# Engineering a Nanobody Against a Mycobacterial STAS Domain

The target is a STAS domain-containing protein from Mycobacteriaceae.

Target sequence: MPSIDHLTFSTEWLAPYEVRITVAGSVDAANAATLEEYVLRRGANSRRLTLDMTGVDFLSTAGFSVLCVISERCVRANVDWTLVSNPTVRRVLDVCDPHLTLPLAS

Starting nanobody sequence: QLQLVESGGGLVQAGGSMRLSCAASGTIKAYVMGWHRQAPGKQRELVAKIGGSRTKYDDSVKGRFTISRDNTKNTVYLQMNSLKVEDTAVYYCAAFRPFGSTPDYWGQGTQVTVSS

Co-folded model of the target and the binder:
């Protein structure tokens, strides 16, 4: 499975200001900016955001940096956001986010 | 402006258990929440913290203490089991803003005294 060539998105509005964005594939330096733009564009119109990364099979440090940008923007805009992960994403966060700042769902 | 109020402290015999609660005046979901303690003559030190679903513990309490939270009640808990005399301290609830390295908000503290 080519982990760096494929990234897909989908958006589901659960309510007028509540959005679920699903991301699948590999997040790397080549596509991290696309992830950022996609999420922030939709999140600007929300009060509650779920970023579903259960389908992500690779997350680079560039991808992690984008999650930090998303978090900072959500905090500044008072958007209640949650990150839904998987074991692969969780392992990256355990290394890269030692202060537990990203809002990982249980 | 977030206000934090601790409760549940008191006197307990070594080997005993105690549960601390920290009630927040507002929503805590976006914060990393923590418990710190300060023993007489020592600096305040982190005991446990919780961010989203993830937790971290100081080595001295790992396996004995459990931090948890209920975001619907804006409350953080510290379950302390197998207490030792060296756990005697004032325990403080704290809140970190995202990407902050030090707490932005503190409670007034609750005394925990462990007697032998």
């Amino acid at each position: 499975m080519p982990s760096i060539d494929h990234l897909t998105f989908s958006t589901e509005w659960l309510a007028p200001y509540e959005v679920r964005i699903t991301v699948a594939g590999s997040v790397d330096a080549a596509n991290a900016a696309t992830l950022e733009e996609y999420v922030l564009r939709r999140g600007a119109n929300s009060r509650r955001l779920t970023l579903d990364m259960t389908g992500v099979d690779f997350l680079s440090t560039a991808g992690f940096s984008v999650l930090c940008v998303i978090s900072e923007r959500c905090v500044r805009a008072n958007v209640d956001w949650t990150l839904v992960s998987n074991p692969t994403v969780r392992r990256v966060l355990d290394v890269c986010d030692p202060h537990l700042t990203l809002p990982l769902a249980s | 402006q977030l206000q934090l109020v601790e409760s549940g402290g008191g006197l307990v015999q070594a080997g005993g258990s105690m549960r601390l609660s920290c009630a927040a005046s507002g929503t805590i979901k976006a914060y990393v929440m923590g418990w710190h303690r300060q023993a007489p003559g020592k600096q305040r030190e982190l005991v446990a913290k919780i961010g989203g679903s993830r937790t971290k513990y100081d080595d001295s309490v790992k396996g004995r203490f459990t931090i948890s939270r209920d975001n619907t009640k804006n409350t953080v808990y510290l379950q302390m089991n197998s207490l030792k005399v060296e756990d005697t301290a004032v325990y403080y609830c704290a809140a970190f803003r995202p990407f902050g390295s030090t707490p932005d908000y503190w409670g007034q503290g609750t005394q925990v005294t462990v007697s032998s």

All structures and outcomes described here are predictions from a structural model, plausible but not verified by measurement.

## 1. Lys29 to Arg

Replacing Lys29 with Arg in the nanobody's CDR1 (numbered sequentially, not by an antibody scheme) leaves predicted binding about the same. Lysine lies against target Asp80, forms a salt bridge with it and hydrogen-bonds to target Thr82. Arginine keeps the Asp80 interactions, but loses the hydrogen bond and brings its positive charge near target Arg48. The preserved salt bridge may be why so little changes. The starting design remains the parent sequence, the best so far and the basis for the next candidate.

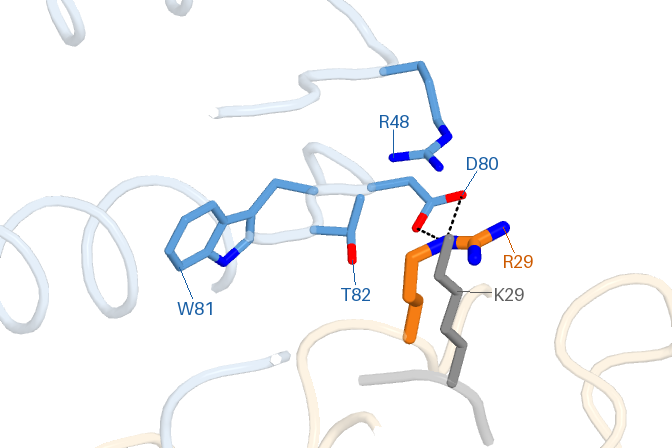
Lys29 to Arg beside target Arg48, Asp80, Trp81 and Thr82, with the old side chain in gray, the new one in orange and target residues in blue. Dashes in these pictures mark polar contacts in a single prediction; the text goes by what most predictions agree on, which may be fewer bonds.

## 2. Ile50 to Thr

With Ile50 changed to Thr in CDR2, the candidate is predicted to bind far worse. Isoleucine only grazes target Leu100, yet the variant cannot be placed reliably on the target. So slight a contact does not explain the loss, although a smaller, more polar side chain might give the loop less internal support. Ile50 stays.

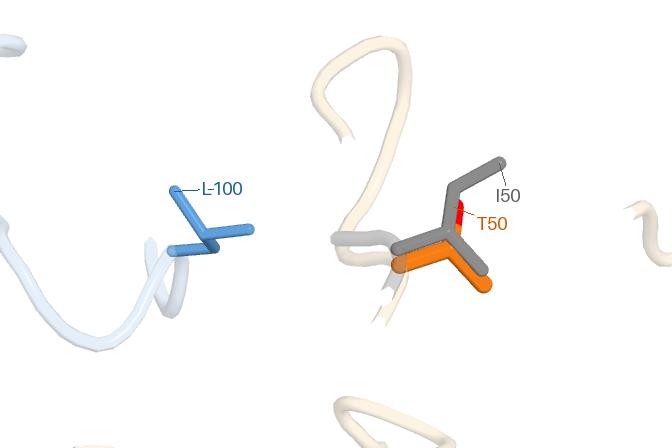
Ile50 to Thr, shown with target Leu100.

## 3. Arg54 to Met

The CDR2 replacement Arg54 to Met makes predicted binding much worse. Arginine forms a salt bridge with target Asp97 and hydrogen-bonds to the target backbone at Leu93, Asp97 and Leu102. It also rests against target Leu100, Leu104 and, despite their like charges, Arg90.

Methionine is long and flexible but has neither the charge nor the hydrogen-bond donors of arginine. That probably explains why no dependable bound arrangement emerges. The parent sequence keeps Arg54.

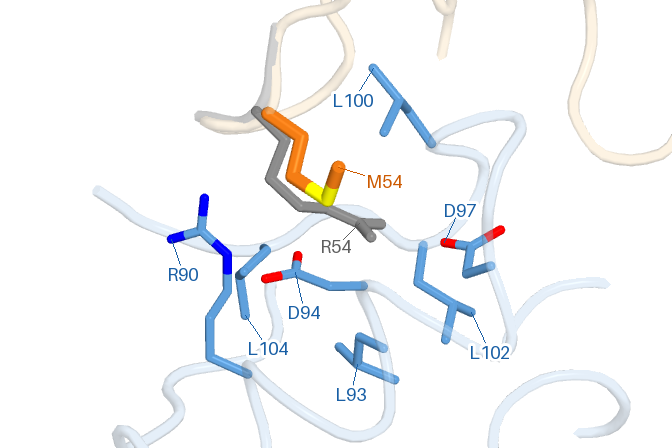
Arg54 to Met, with the variant superimposed on the parent's pose among target Arg90, Leu93, Asp97, Leu100, Leu102 and Leu104.

## 4. Asp104 to Glu

Changing Asp104 to Glu in CDR3 has little effect on predicted binding. Neither acidic side chain makes a lasting contact with the target. Elsewhere, nanobody Ser101 comes to rest against target His99, while nanobody Phe99 loses its packing with target Thr101. These shifts bring no evident net benefit, and the replacement is not kept.

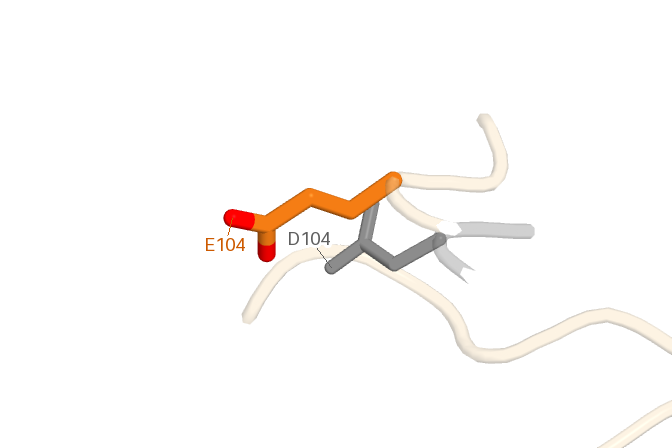
Asp104 to Glu, with no target residue close enough to be drawn.

## 5. Gly52 to Arg

The candidate carrying Gly52 to Arg in CDR2 is predicted to bind far better. Glycine, which has no side chain, only brushes target Leu104. Arginine reaches a strand of the target, where it forms a salt bridge with Asp80 and hydrogen bonds with Thr82 and the Trp81 backbone. It also lies along target Pro103 and Leu104.

There are costs. Nanobody Lys49 no longer packs against target His99, and nanobody Ser53 loses its backbone-to-backbone hydrogen bond with target Leu104 and its bond to the backbone of target Ala105. The new interactions appear to outweigh these, plausibly because arginine offers both a hydrocarbon stem for the loop and a charged tip for the strand. This candidate becomes the parent sequence.

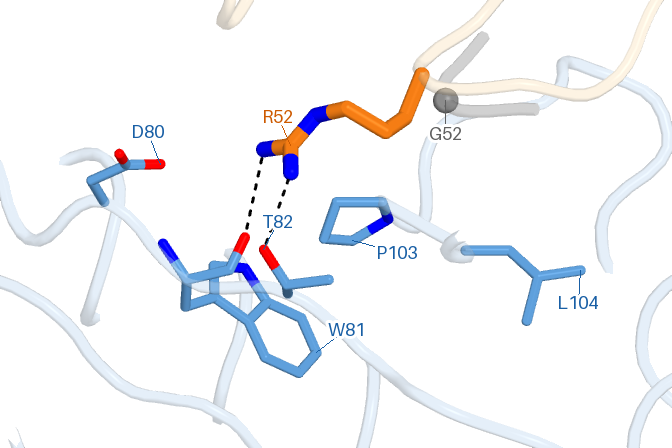
Gly52 to Arg, shown with target Asp80, Trp81, Thr82, Pro103 and Leu104.

## 6. Gly51 to Val

At the neighboring CDR2 position, Gly51 to Val gives a candidate expected to bind much worse. Glycine has only a glancing contact with target Leu100, and the valine variant yields no trustworthy complex to inspect. The cause is therefore uncertain: a branched side chain may not fit, or the loop may need backbone angles that glycine adopts most easily. Gly51 is retained.

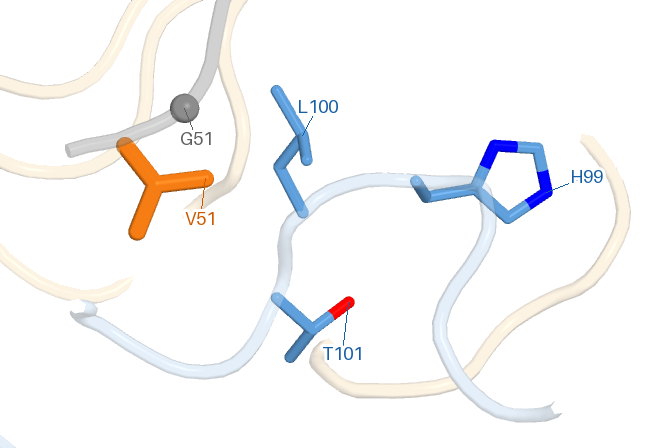
Gly51 to Val near target His99, Leu100 and Thr101.

## 7. Thr102 to Asp

Predicted binding is essentially unchanged by Thr102 to Asp in CDR3. Neither residue engages the target consistently, so the added negative charge seems to have no partner to attract or repel. The parent sequence stands.

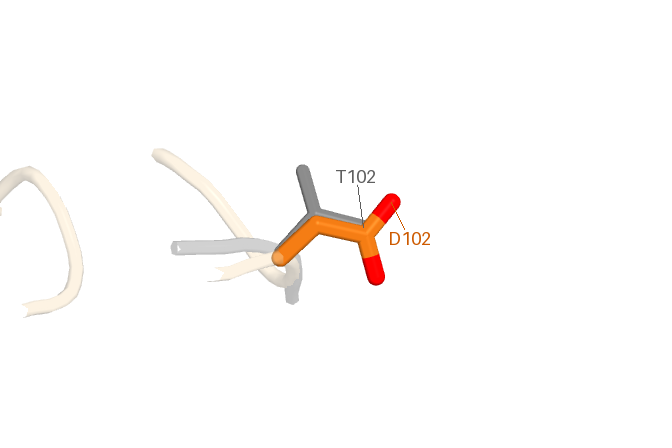
Thr102 to Asp, with no target residue near enough to appear.

## 8. Lys29 to Arg in the presence of Arg52

Made in the parent sequence that carries Arg52, Lys29 to Arg gives a candidate predicted to bind better. In this background, lysine still touches target Asp80 and pairs with its charge, but lacks a hydrogen bond to target Thr82. Arginine keeps the Asp80 interactions and supplies that bond, apparently enough to offset its proximity to target Arg48.

The same replacement was neutral in candidate 1, where it was lysine that made the Thr82 bond. The value of a replacement can thus depend on which other residues share its patch of the target. The new parent sequence carries both Arg29 and Arg52.

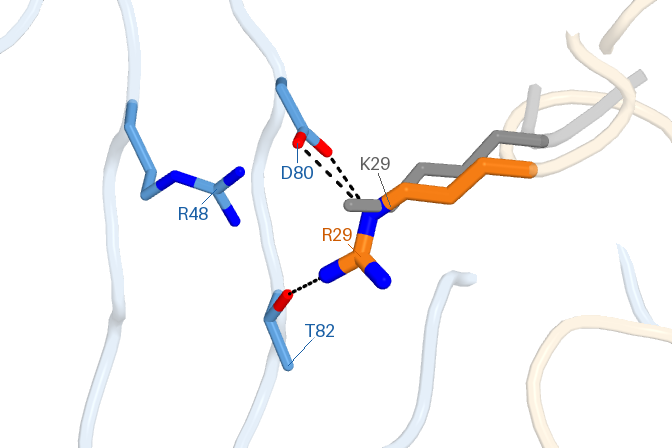
Lys29 to Arg, shown with target Arg48, Asp80 and Thr82.

## 9. Arg29 to Gln

When Arg29 is changed to Gln, the nanobody is predicted to bind worse. Glutamine hydrogen-bonds to target Asp80 and avoids placing a like charge beside target Arg48. However, it gives up the salt bridge and packing with Asp80, as well as the bond to target Thr82. Pairing with the acid seems to be worth more than relieving the repulsion, and Arg29 is kept.

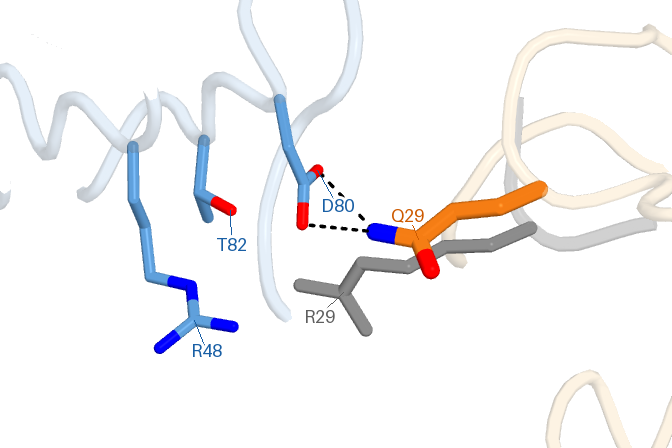
Arg29 to Gln beside target Arg48, Asp80 and Thr82.

## 10. Arg54 to Tyr

Arg54 to Tyr in CDR2 sharply worsens predicted binding. In the parent sequence, arginine still pairs with target Asp97 and bonds to the target backbone at Leu93 and Leu102. The variant has no convincing placement on the target. Tyrosine can donate a hydrogen bond, but its neutral, rigid ring is unlikely to reproduce this network. The replacement is discarded.

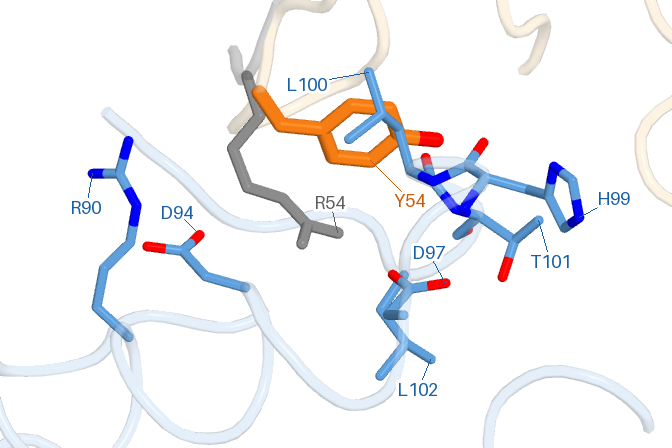
Arg54 to Tyr, with the variant overlaid on the parent's pose near target Arg90, Asp94, Asp97, Leu100 and Leu102.

## 11. Arg52 to Tyr

Changing Arg52 to Tyr in CDR2 produces a candidate predicted to bind worse. The ring lies against target Thr82, Pro103 and Ala105, but the salt bridge to target Asp80 and the hydrogen bonds to Trp81 and Thr82 disappear.

Elsewhere, nanobody Phe99 gains contact with target Cys68 and a backbone hydrogen bond to target Thr101, and nanobody Arg29 is no longer close to target Arg48. These changes apparently do not repay the lost polar interactions. Arg52 remains.

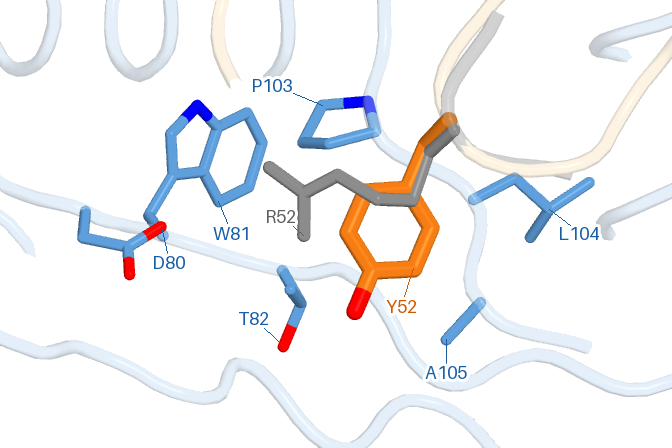
Arg52 to Tyr among target Asp80, Trp81, Thr82, Pro103, Leu104 and Ala105.

## 12. Gly100 to Leu

With Gly100 changed to Leu in CDR3, the candidate is expected to bind about as well as the parent sequence. Glycine has no persistent target contact, whereas leucine settles against Val75 on a target helix. Nanobody Pro98, however, leaves Val75 and meets target Thr101, while nanobody Lys49 gains a hydrogen bond to target His99. Leucine may simply take over a hydrophobic contact that already existed. It is not carried forward.

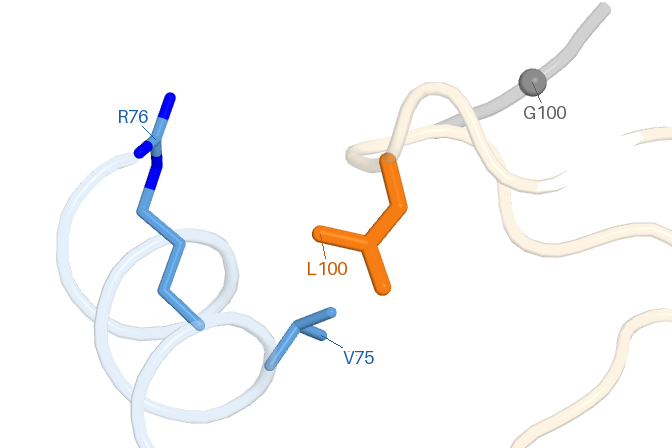
Gly100 to Leu near target Val75 and Arg76, with the parent nanobody superimposed on the new pose.

## 13. Thr102 to Asp in the presence of Arg29

Thr102 to Asp, now made alongside Arg29, again leaves predicted binding about level. As before, neither threonine nor aspartate holds a contact with the target, and the change in CDR1 seems to have given this CDR3 position no new role. Thr102 stays.

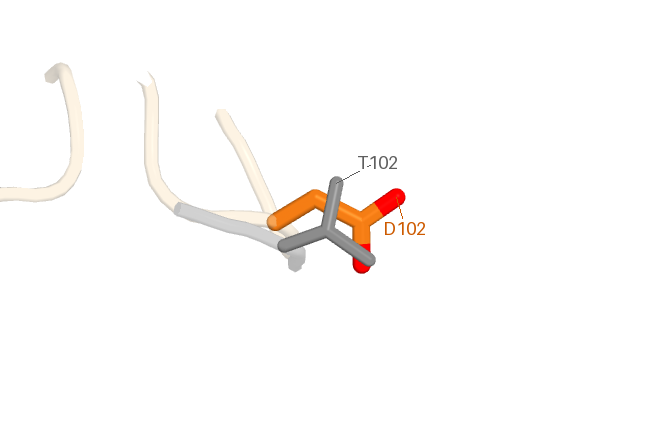
Thr102 to Asp, with no target residue within drawing distance.

## 14. Ser101 to Pro

The CDR3 replacement Ser101 to Pro makes no appreciable difference to predicted binding. In this background, neither residue stays in contact with the target. Proline restricts the backbone and removes an amide hydrogen, which the loop appears to tolerate without benefit. The parent sequence is unchanged.

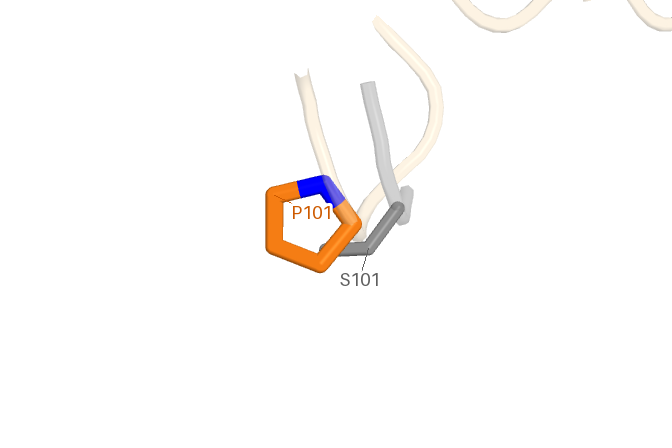
Ser101 to Pro, with no target residue close enough to show.

## 15. Arg52 to Leu

Predicted binding is worse after the replacement of Arg52 with Leu. Leucine keeps contact with target Pro103, but loses the packing against target Leu104 and the polar links to target Asp80, Trp81 and Thr82. Together with the tyrosine result, this suggests that packing alone cannot substitute for a charged group that reaches the strand. Arg52 is retained.

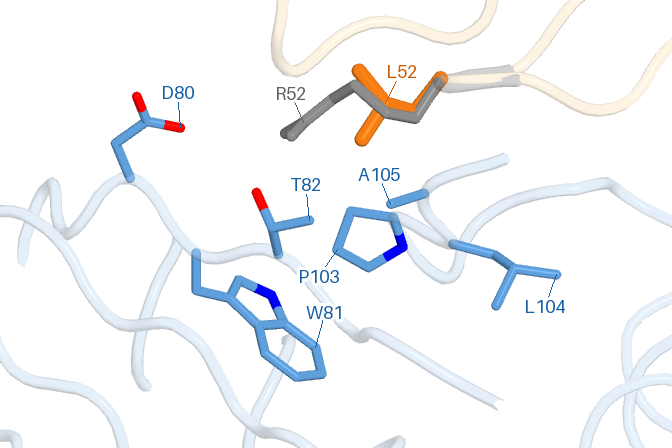
Arg52 to Leu, shown with target Asp80, Trp81, Thr82, Pro103, Leu104 and Ala105.

## 16. Arg54 to Ser

The candidate with Arg54 changed to Ser is predicted to bind far worse. Its position on the target cannot be established with confidence. Serine is polar but uncharged, and probably too short to span target Asp97 and the target backbone at Leu93 and Leu102 as arginine does. It also offers little surface to the nearby leucines. The parent sequence keeps Arg54.

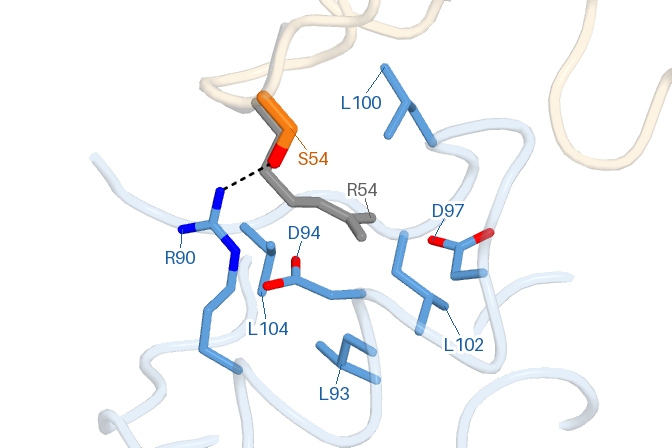
Arg54 to Ser among target Arg90, Leu93, Asp97, Leu100, Leu102 and Leu104.

## 17. Arg54 to Phe

Arg54 to Phe leads to much worse predicted binding. No reliable complex is obtained. Phenylalanine might seem suited to target Leu100 and Leu104, but its side chain cannot form arginine's salt bridge or hydrogen bonds. Methionine, tyrosine, serine and phenylalanine differ widely in size and polarity, so the likeliest common cause of their losses is the missing guanidinium group, arginine's charged tip. The replacement is not adopted.

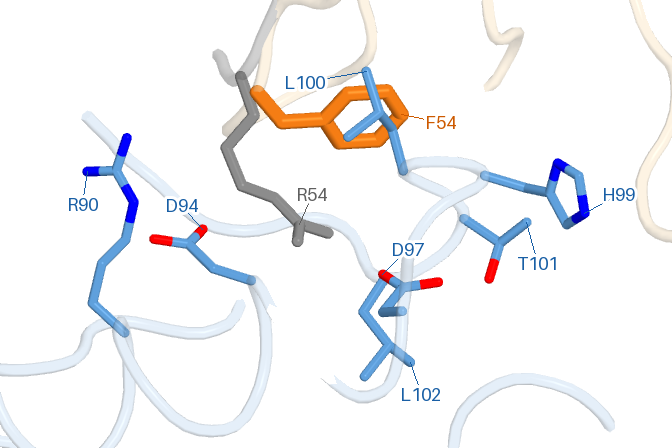
Arg54 to Phe, with the variant placed on the parent's pose near target Arg90, Asp94, Asp97, Leu100 and Leu102.

## The resulting design

The best design overall is candidate 8, which combines Gly52 to Arg with Lys29 to Arg. It is predicted to bind far better than the starting nanobody, although confidence in its modelled interface is only moderate.

Final nanobody sequence: QLQLVESGGGLVQAGGSMRLSCAASGTIRAYVMGWHRQAPGKQRELVAKIGRSRTKYDDSVKGRFTISRDNTKNTVYLQMNSLKVEDTAVYYCAAFRPFGSTPDYWGQGTQVTVSS

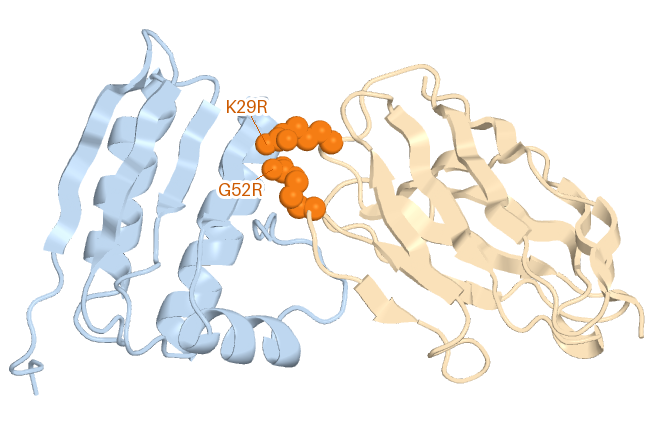
The whole final complex, with the target in pale blue, the nanobody in pale orange and the changed side chains, Arg29 and Arg52, as orange spheres.

## What this target wants from a binder

The predictions favor long, positively charged side chains that pair with the target's acidic residues and hydrogen-bond to their surroundings. Nanobody Arg54 engages target Asp97 and the nearby backbone. Nanobody Arg52 and Arg29 converge on target Asp80 and Thr82, with Arg52 giving the larger predicted gain and Arg29 surpassing lysine only once Arg52 is present.

Other contacts surround these anchors, though no replacement tests them directly. In CDR2, Lys49 and Lys56 lie against target Leu100, and Ser53 bonds to the backbone of target Leu104. In CDR3, the nonpolar Pro98 and Phe99 cover the target helix at Ser71, Glu72 and Val75. The replacements tried at nanobody positions 100, 101, 102 and 104 are tolerated but bring no predicted advantage.

The predictions also favor keeping nanobody Ile50 and Gly51, which may shape CDR2 despite making little contact themselves. They argue against exchanging the arginines at positions 29, 52 and especially 54 for neutral side chains, even where the substitute offers new packing or removes a nearby like charge.